Improving the predicted fit of a nanobody to a bacterial alpha/beta hydrolase

The starting design is a 120-residue nanobody that sits against a bacterial alpha/beta hydrolase family protein, using all three of its binding loops (CDRs) and part of its framework. The structures and binding effects described here are all computed, and none is measured.

Target sequence: MDRGRVAAAGHSFAGQTAAVLLGLRVADPRTGVAEDLSDPRITAGLLLATAGKGGDHLSPFAAENLPWLREMDFSHVTAPALVVAGDKDALPPTTQGPEWTIEPYALSPGPKSLLTLFDAQHSLGGISRYEAAETTDENPARVALVQQVTLACLRHVLGIDGSAWAAAQAALAGTRHPTGRLESK

Starting nanobody: QVQLVETGGGLVQAGGSLRLSCAASGNISSIYIMGWFRQAPGKQRELVAAIARGGSTEYADSVKGRFTISRDNTKGSVYLQMNSLKPEDTAVYYCAALDGRYYYYFEEYWGRGTQVTVSS

Folding the sequences together gives this model.
Amino acid sequence: MDRGRVAAAGHSFAGQTAAVLLGLRVADPRTGVAEDLSDPRITAGLLLATAGKGGDHLSPFAAENLPWLREMDFSHVTAPALVVAGDKDALPPTTQGPEWTIEPYALSPGPKSLLTLFDAQHSLGGISRYEAAETTDENPARVALVQQVTLACLRHVLGIDGSAWAAAQAALAGTRHPTGRLESK
Amino acid sequence: QVQLVETGGGLVQAGGSLRLSCAASGNISSIYIMGWFRQAPGKQRELVAAIARGGSTEYADSVKGRFTISRDNTKGSVYLQMNSLKPEDTAVYYCAALDGRYYYYFEEYWGRGTQVTVSS
């Protein structure tokens, strides 16, 4: 039987779905039970502008309509994953600033990587939107960086080639790159 | 699966009004939250207003008191009444829907947008 590697990827709420497949546990609002809904065939993740734990920072609208965002358990998200977050991403569900979409990196055990995109909001420069045609012209450098880093990360974690990943890590260490920063744990 | 089509954009003078409509088609029974976002040239997309199936709403501070969101759950339509328009409201306005069958499985859908231009 072929045991090929499969990655789960998602932006925003689809990222929450991807995280659940990777081991995120979310309590059922009806029962309080947090089931393991992970798929063991999924061995890597790409989580783009993906919700963290809302805690006490959920907006009144989100607390009423998306109550499961208050308590989410990332401690079982053990597969390698790249988290991508904009440092200006102030999502409507929370009064917490951009730190909310960093939490899938911060709260998950390693190995994990975090790509922070400078001056990026929730769309991350148009990565997962409507053809991206309306937004790619405004931030082609940001889109190019995300594409390069995600491809390099996937090739590395799938055992295909680590050279592009090593180059990305070196180029994006710290805050000197004009478009973003990459860090790992 | 779900398609969203915006209508009602156009050119209007400052102080005027527009009503945007968004029609959802396809498998709309599990649409949970609908809303409007906007993007002005050189700026990133921002939330304007959101409305849940149960009728609760949220607005950006910049539009409170001037804009009103409403929805028709039977038709899967969402509307944005925009009053007292200002030149800074000029943007492409996008309809969005959050489709959820269960609390851990969601999908976002976006329309192609409609241009709103407010002249002074």

Residues are numbered sequentially along each chain, with no antibody numbering scheme. The nanobody's CDR3 covers the target's helical residues F13, T17, V20 and W68 and reaches the loop from V26 to P29. CDR1 and CDR2 gather around the target's F61, N65 and L66, while framework residue L47 rests on the target's P92. Each step mutates the working design, the best nanobody so far, and is compared with it.

The first step makes S56D in CDR2 and Y102R in CDR3, and predicted affinity is essentially unchanged. Aspartate keeps the serine's hydrogen bond to the target's N65 and also touches F61. Arginine gives up the tyrosine's hydrogen bond to the target's D28 and finds no lasting partner, despite their opposite charges. That bond may be dispensable, or its loss may be offset. Neither mutation is kept.

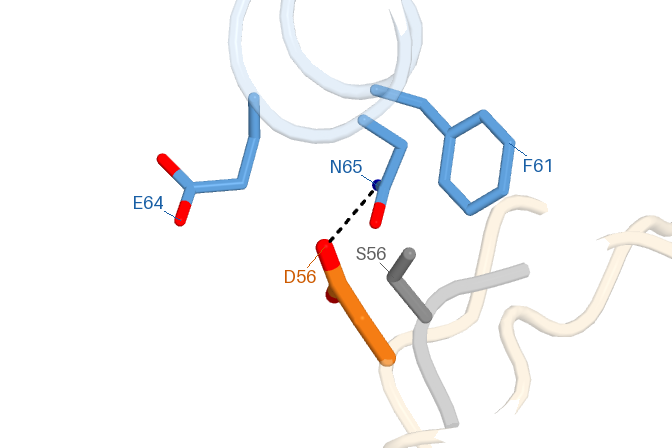
S56D near the target's F61, E64 and N65, with the old side chain in gray, the new one in orange and target residues in blue. Only one of the repeated predictions is pictured each time, with dashes for its possible hydrogen bonds; the text counts only contacts that most of the models share.

S56I with Y104S, in CDR3, gives a much poorer predicted binder. The complex cannot be modelled reliably, so only the old contacts offer clues. Isoleucine cannot form the serine's side-chain hydrogen bond to the target's N65, and serine is probably too small to replace the tyrosine against the target's V20 and L37. Either loss could matter, and the starting design stays.

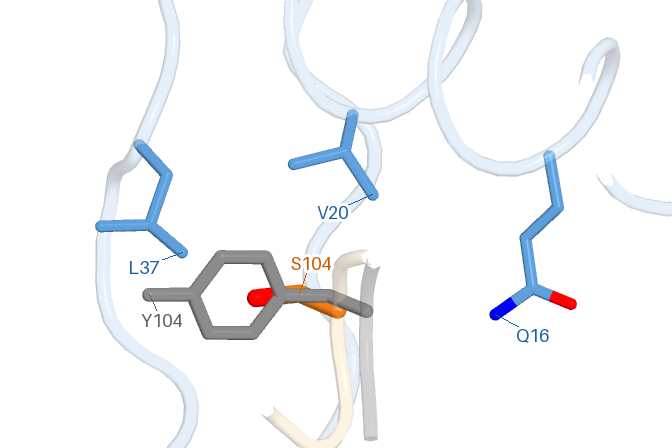
Y104S with the target's Q16, V20 and L37.

Pairing S56I with A50Y, also in CDR2, makes predicted affinity fall sharply. Again there is no trustworthy placement to inspect. The original A50 touches the target's F61, close to where S56 bonds to N65. Sharing S56I with the previous step casts suspicion on the isoleucine, but neither step tests it alone. Both mutations are dropped.

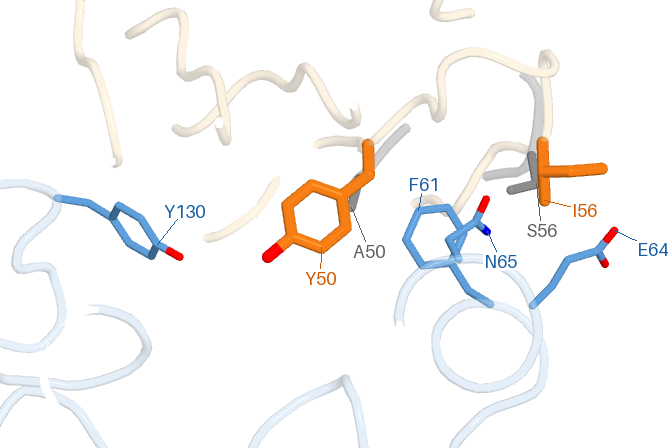
S56I and A50Y with the target's F61, E64, N65 and Y130.

Y32L in CDR1 and A50W together are computed to be favorable. Y32 lies against the target's N65, L66 and W68 and hydrogen-bonds to the N65 backbone, whereas leucine only grazes W68. Tryptophan at 50 keeps the alanine's contact with the target's F61 and extends to P92. A broad ring suits both phenylalanine and proline and may outweigh the lost contacts, although the two effects cannot be separated. Bulk at 50 is evidently acceptable in this setting. Both mutations enter the working design.

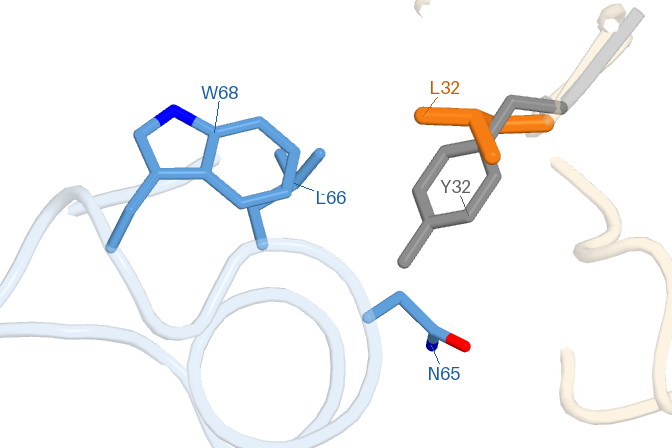
Y32L with the target's N65, L66 and W68.

With L98V and F106N, both in CDR3, predicted affinity holds about level. Valine still reaches the target's F13. Asparagine, like phenylalanine, touches the target's F13 and W68 and bonds to T17 through its backbone, but it replaces close packing against Q16 with a hydrogen bond. Position 106 therefore seems not to need a ring. The working design is unchanged.

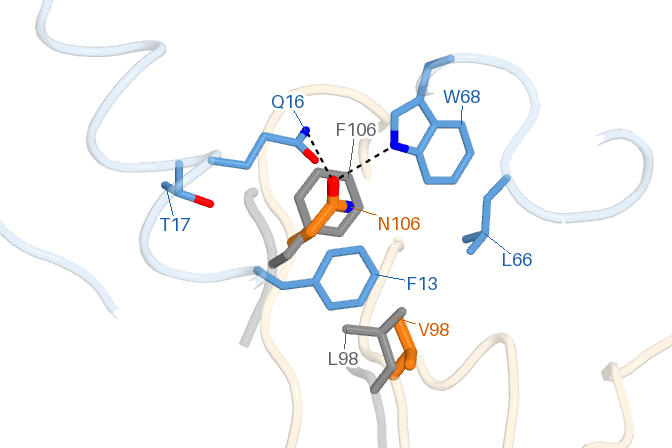
F106N and L98V with the target's F13, Q16, T17, L66 and W68.

Y105R and F106M, neighbors in CDR3, yield a better predicted binder. Arginine rests against the target's T17, as tyrosine does. Methionine keeps the target's F13 and W68, gives up Q16 and the backbone bond to T17, and reaches L69. Its flexible, nonpolar chain may fit this hydrophobic patch better than a rigid ring. Elsewhere, the nanobody's Y103 gains a backbone bond to the target's W68, and W50 loses touch with P92. Both mutations are carried forward, with the credit shared.

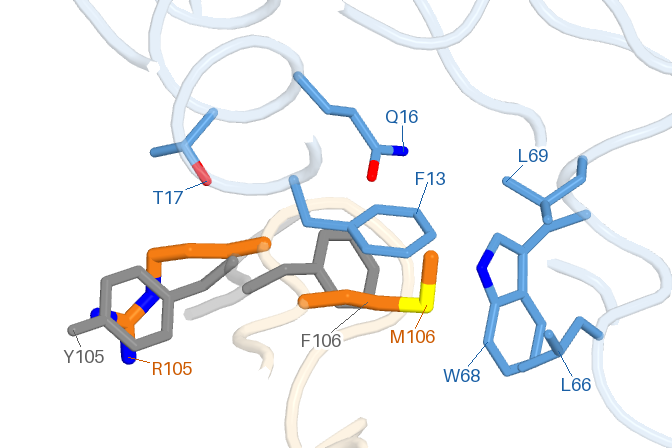
F106M and Y105R with the target's F13, Q16, T17, L66, W68 and L69.

After W50H and Y104Q, predicted affinity falls. Histidine still meets the target's F61, and glutamine touches both V20 and L37 where the tyrosine now touches only L37. These contacts do not explain the decline, though smaller, more polar side chains may cover the nonpolar surfaces less well. The pair is set aside.

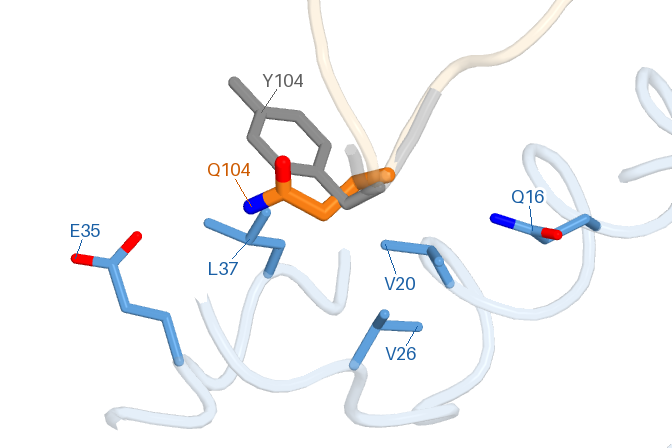
Y104Q with the target's Q16, V20, V26, E35 and L37.

Reversing the change at 106 with M106F, alongside E108D in CDR3, is computed to be unfavorable. Phenylalanine recovers the target's Q16 and the backbone bond to T17 but lets go of L69. Aspartate keeps the glutamate's contacts with the target's S12 and F13 and adds a bond to the F13 backbone. Meanwhile the nanobody's Y103 loses its backbone bond to the target's W68, and R105 leaves T17. New hydrogen bonds do not guarantee a gain, and neither mutation is kept.

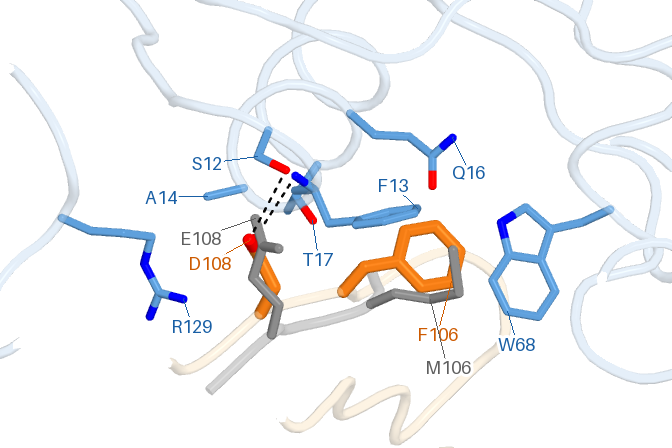
M106F and E108D with the target's S12, F13, A14, Q16, T17, W68 and R129.

R105Y plus M106Y produces a poorer predicted binder. Y105 only brushes the target's T17. Y106 lies against the target's F13, Q16 and W68, with a hydrogen bond to W68 and a backbone bond to T17, but it misses L69. The nanobody's E108 also loses contact with the target's F13. The added polar bonds apparently do not repay the lost packing, so R105 and M106 remain.

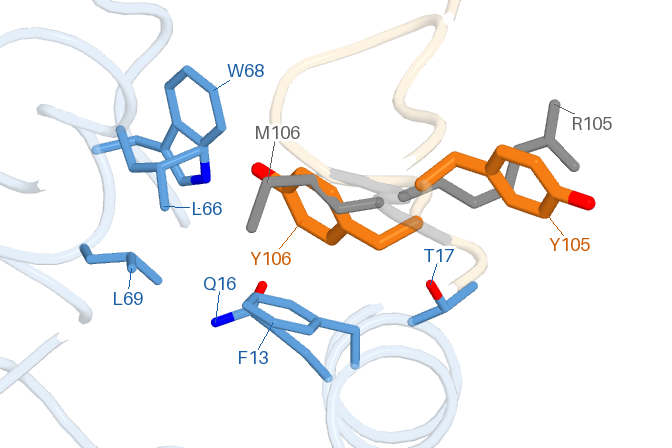
M106Y and R105Y with the target's F13, Q16, T17, L66, W68 and L69.

When Y103K in CDR3 accompanies M106F, predicted affinity drops. Y103 spreads over the target's V26, A27, D28, P29 and W68, and lysine trades all of this for salt bridges with D28 and E35. F106 again takes the target's Q16 and T17 in place of L69. Surface salt bridges compete with water and may be a poor exchange for a well-seated ring, though the change at 106 could also be responsible. The working design stands.

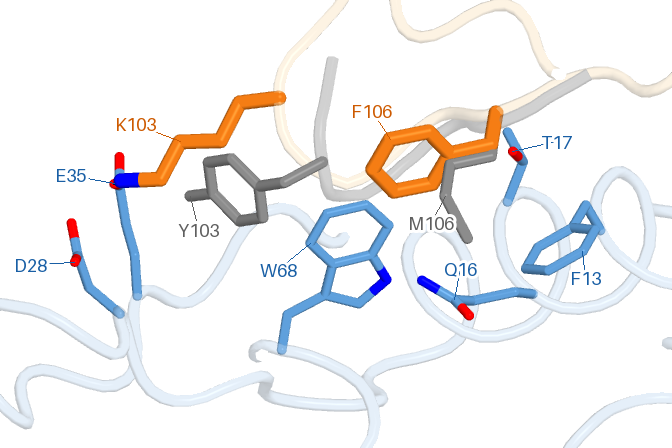
Y103K and M106F, with the old nanobody laid onto the new pose, beside the target's F13, Q16, T17, D28, E35 and W68.

E58Y in CDR2, combined with M106Y, is computed to be unfavorable. Y58 adds the target's P92 to the glutamate's contact with F61, while Y106 hydrogen-bonds to Q16 and W68 and loses L69. The whole nanobody shifts: its Q44 gains contacts with the target's D119 to Q121, but its L98 leaves the target's L66 and its R105 leaves T17. Gains at the framework may come at the expense of CDR3. The pair is discarded.

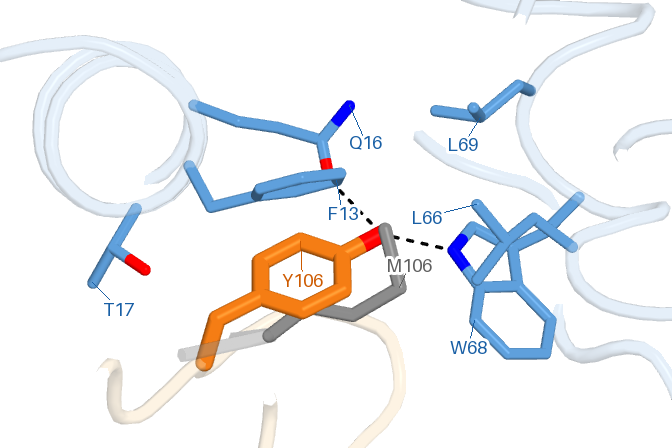
M106Y with the target's F13, Q16, T17, L66, W68 and L69.

S56R and M106R make a far poorer predicted binder. R56 swaps the hydrogen bond to the target's N65 for a salt bridge with E64. R106 stays against the target's F13 and W68 and bonds to Q16 and T17, but loses L69 and brings a charge to a largely nonpolar patch, which is probably costly. The nanobody also loses L98's contact with the target's L66 and Y103's backbone bond to W68. Neither arginine is retained.

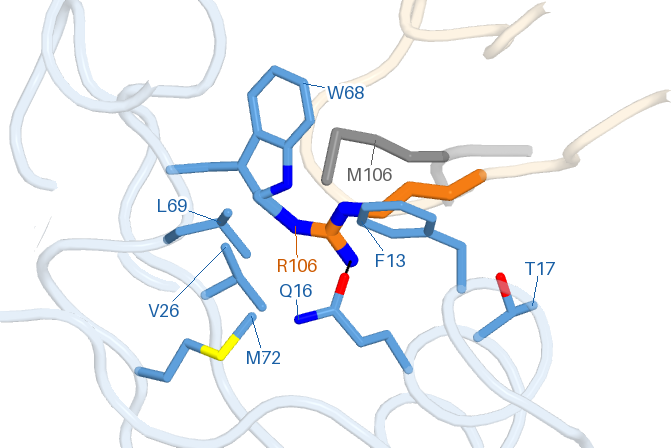
M106R with the target's F13, Q16, T17, V26, W68, L69 and M72.

Combining S56I with L98M lowers predicted affinity. This time I56 can be placed, touching the target's F61 with no bond to N65. M98 meets the target's F13 and L66 just as leucine does, while the nanobody's M106 moves from L69 to L66. Every variant so far with a side chain at 56 that gives up or cannot make the N65 bond fares worse, which suggests that this bond matters. S56 and L98 stay.

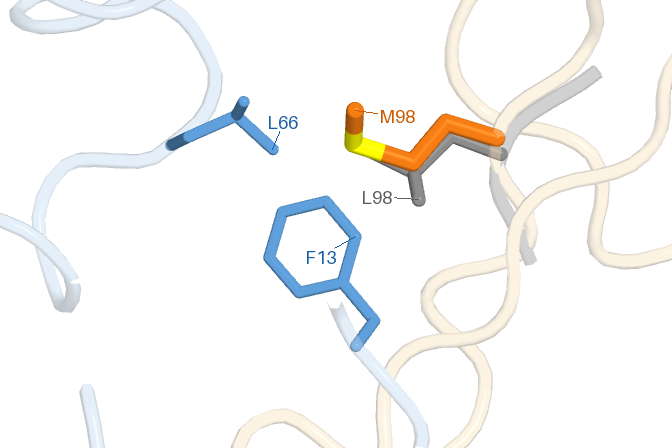
L98M with the target's F13 and L66.

With I33Q in CDR1 and Y103M, predicted affinity falls steeply. No dependable model of the complex emerges. Glutamine puts a polar group where isoleucine lies against the target's F61 and L66, and methionine lacks the flat ring that spans the target's V26 to P29 loop and W68. Weakening both sites at once plausibly unseats the nanobody, and the mutations are dropped.

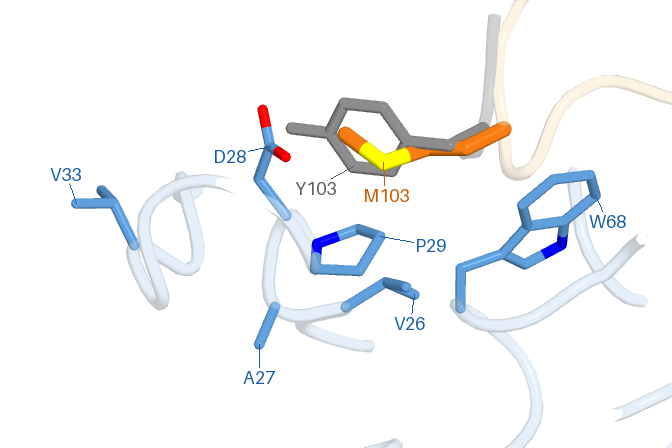
Y103M with the target's V26, A27, D28, P29, V33 and W68.

Y103R with M106F is computed to be unfavorable. Arginine forms a salt bridge with the target's E35 but abandons the tyrosine's loop and W68 contacts. F106 once more exchanges the target's L69 for Q16 and T17, and the nanobody's R105 loses T17. As with lysine, charge seems a poor substitute for the ring, though M106F again clouds the comparison. The working design is unchanged.

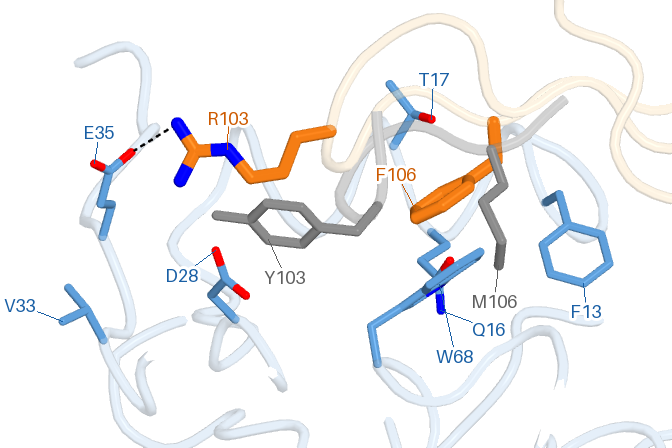
Y103R and M106F with the target's F13, Q16, T17, D28, V33, E35 and W68.

On making G100V and E107D in CDR3, predicted affinity rises. Neither original residue has a consistent target contact. Valine now sits against the target's W68, and aspartate lightly touches F13 and A14. A small hydrophobic group on the tryptophan is a plausible source of the gain, and replacing glycine may also stiffen the loop, but neither mutation is isolated. The nanobody's W50 regains the target's P92, while its L32, R105 and M106 lose W68, T17 and L69 respectively, so the L69 contact is apparently not essential. Both mutations are kept.

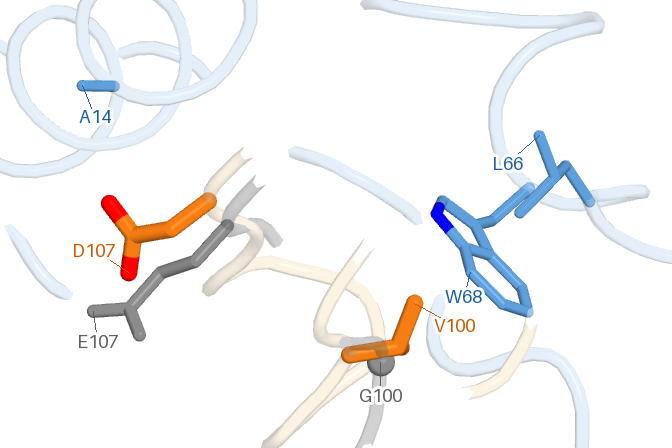
G100V and E107D with the target's A14, L66 and W68.

This last working design is the best overall, carrying Y32L, A50W, G100V, Y105R, F106M and E107D. It is a far better predicted binder than the start, and its interface is modelled with confidence.

Final nanobody: QVQLVETGGGLVQAGGSLRLSCAASGNISSILIMGWFRQAPGKQRELVAWIARGGSTEYADSVKGRFTISRDNTKGSVYLQMNSLKPEDTAVYYCAALDVRYYYRMDEYWGRGTQVTVSS

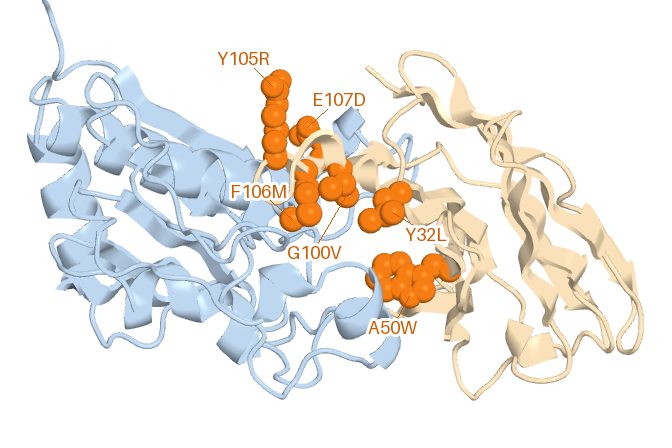
The whole final complex, with the target in pale blue, the nanobody in pale orange and side chains that differ from the start as orange spheres.

The predictions favor nonpolar coverage of two regions of this target. Around its F13 and W68, they favor aliphatic side chains from the nanobody's L98, V100 and M106, flanked by the ring of Y103 on the target's V26 to P29 loop and that of Y104 on its V20 and L37. Around the target's F61, P92 and P93, they favor a broad aromatic at nanobody position 50, supported by hydrophobic I33, F37 and L47. Polar contacts complete the fit: a small hydrogen-bonding residue at 56 for the target's N65, the nanobody's E108 for the target's S12, and framework R45 for the target's E134.

Because every step changes two residues, the warnings are inferences. The predictions disfavor isoleucine or arginine at nanobody position 56, losing the rings at 103 and 104, a polar residue at 33, and replacing methionine at 106 with an aromatic or arginine. Above all, they disfavor trading established nonpolar packing for extra salt bridges or hydrogen bonds.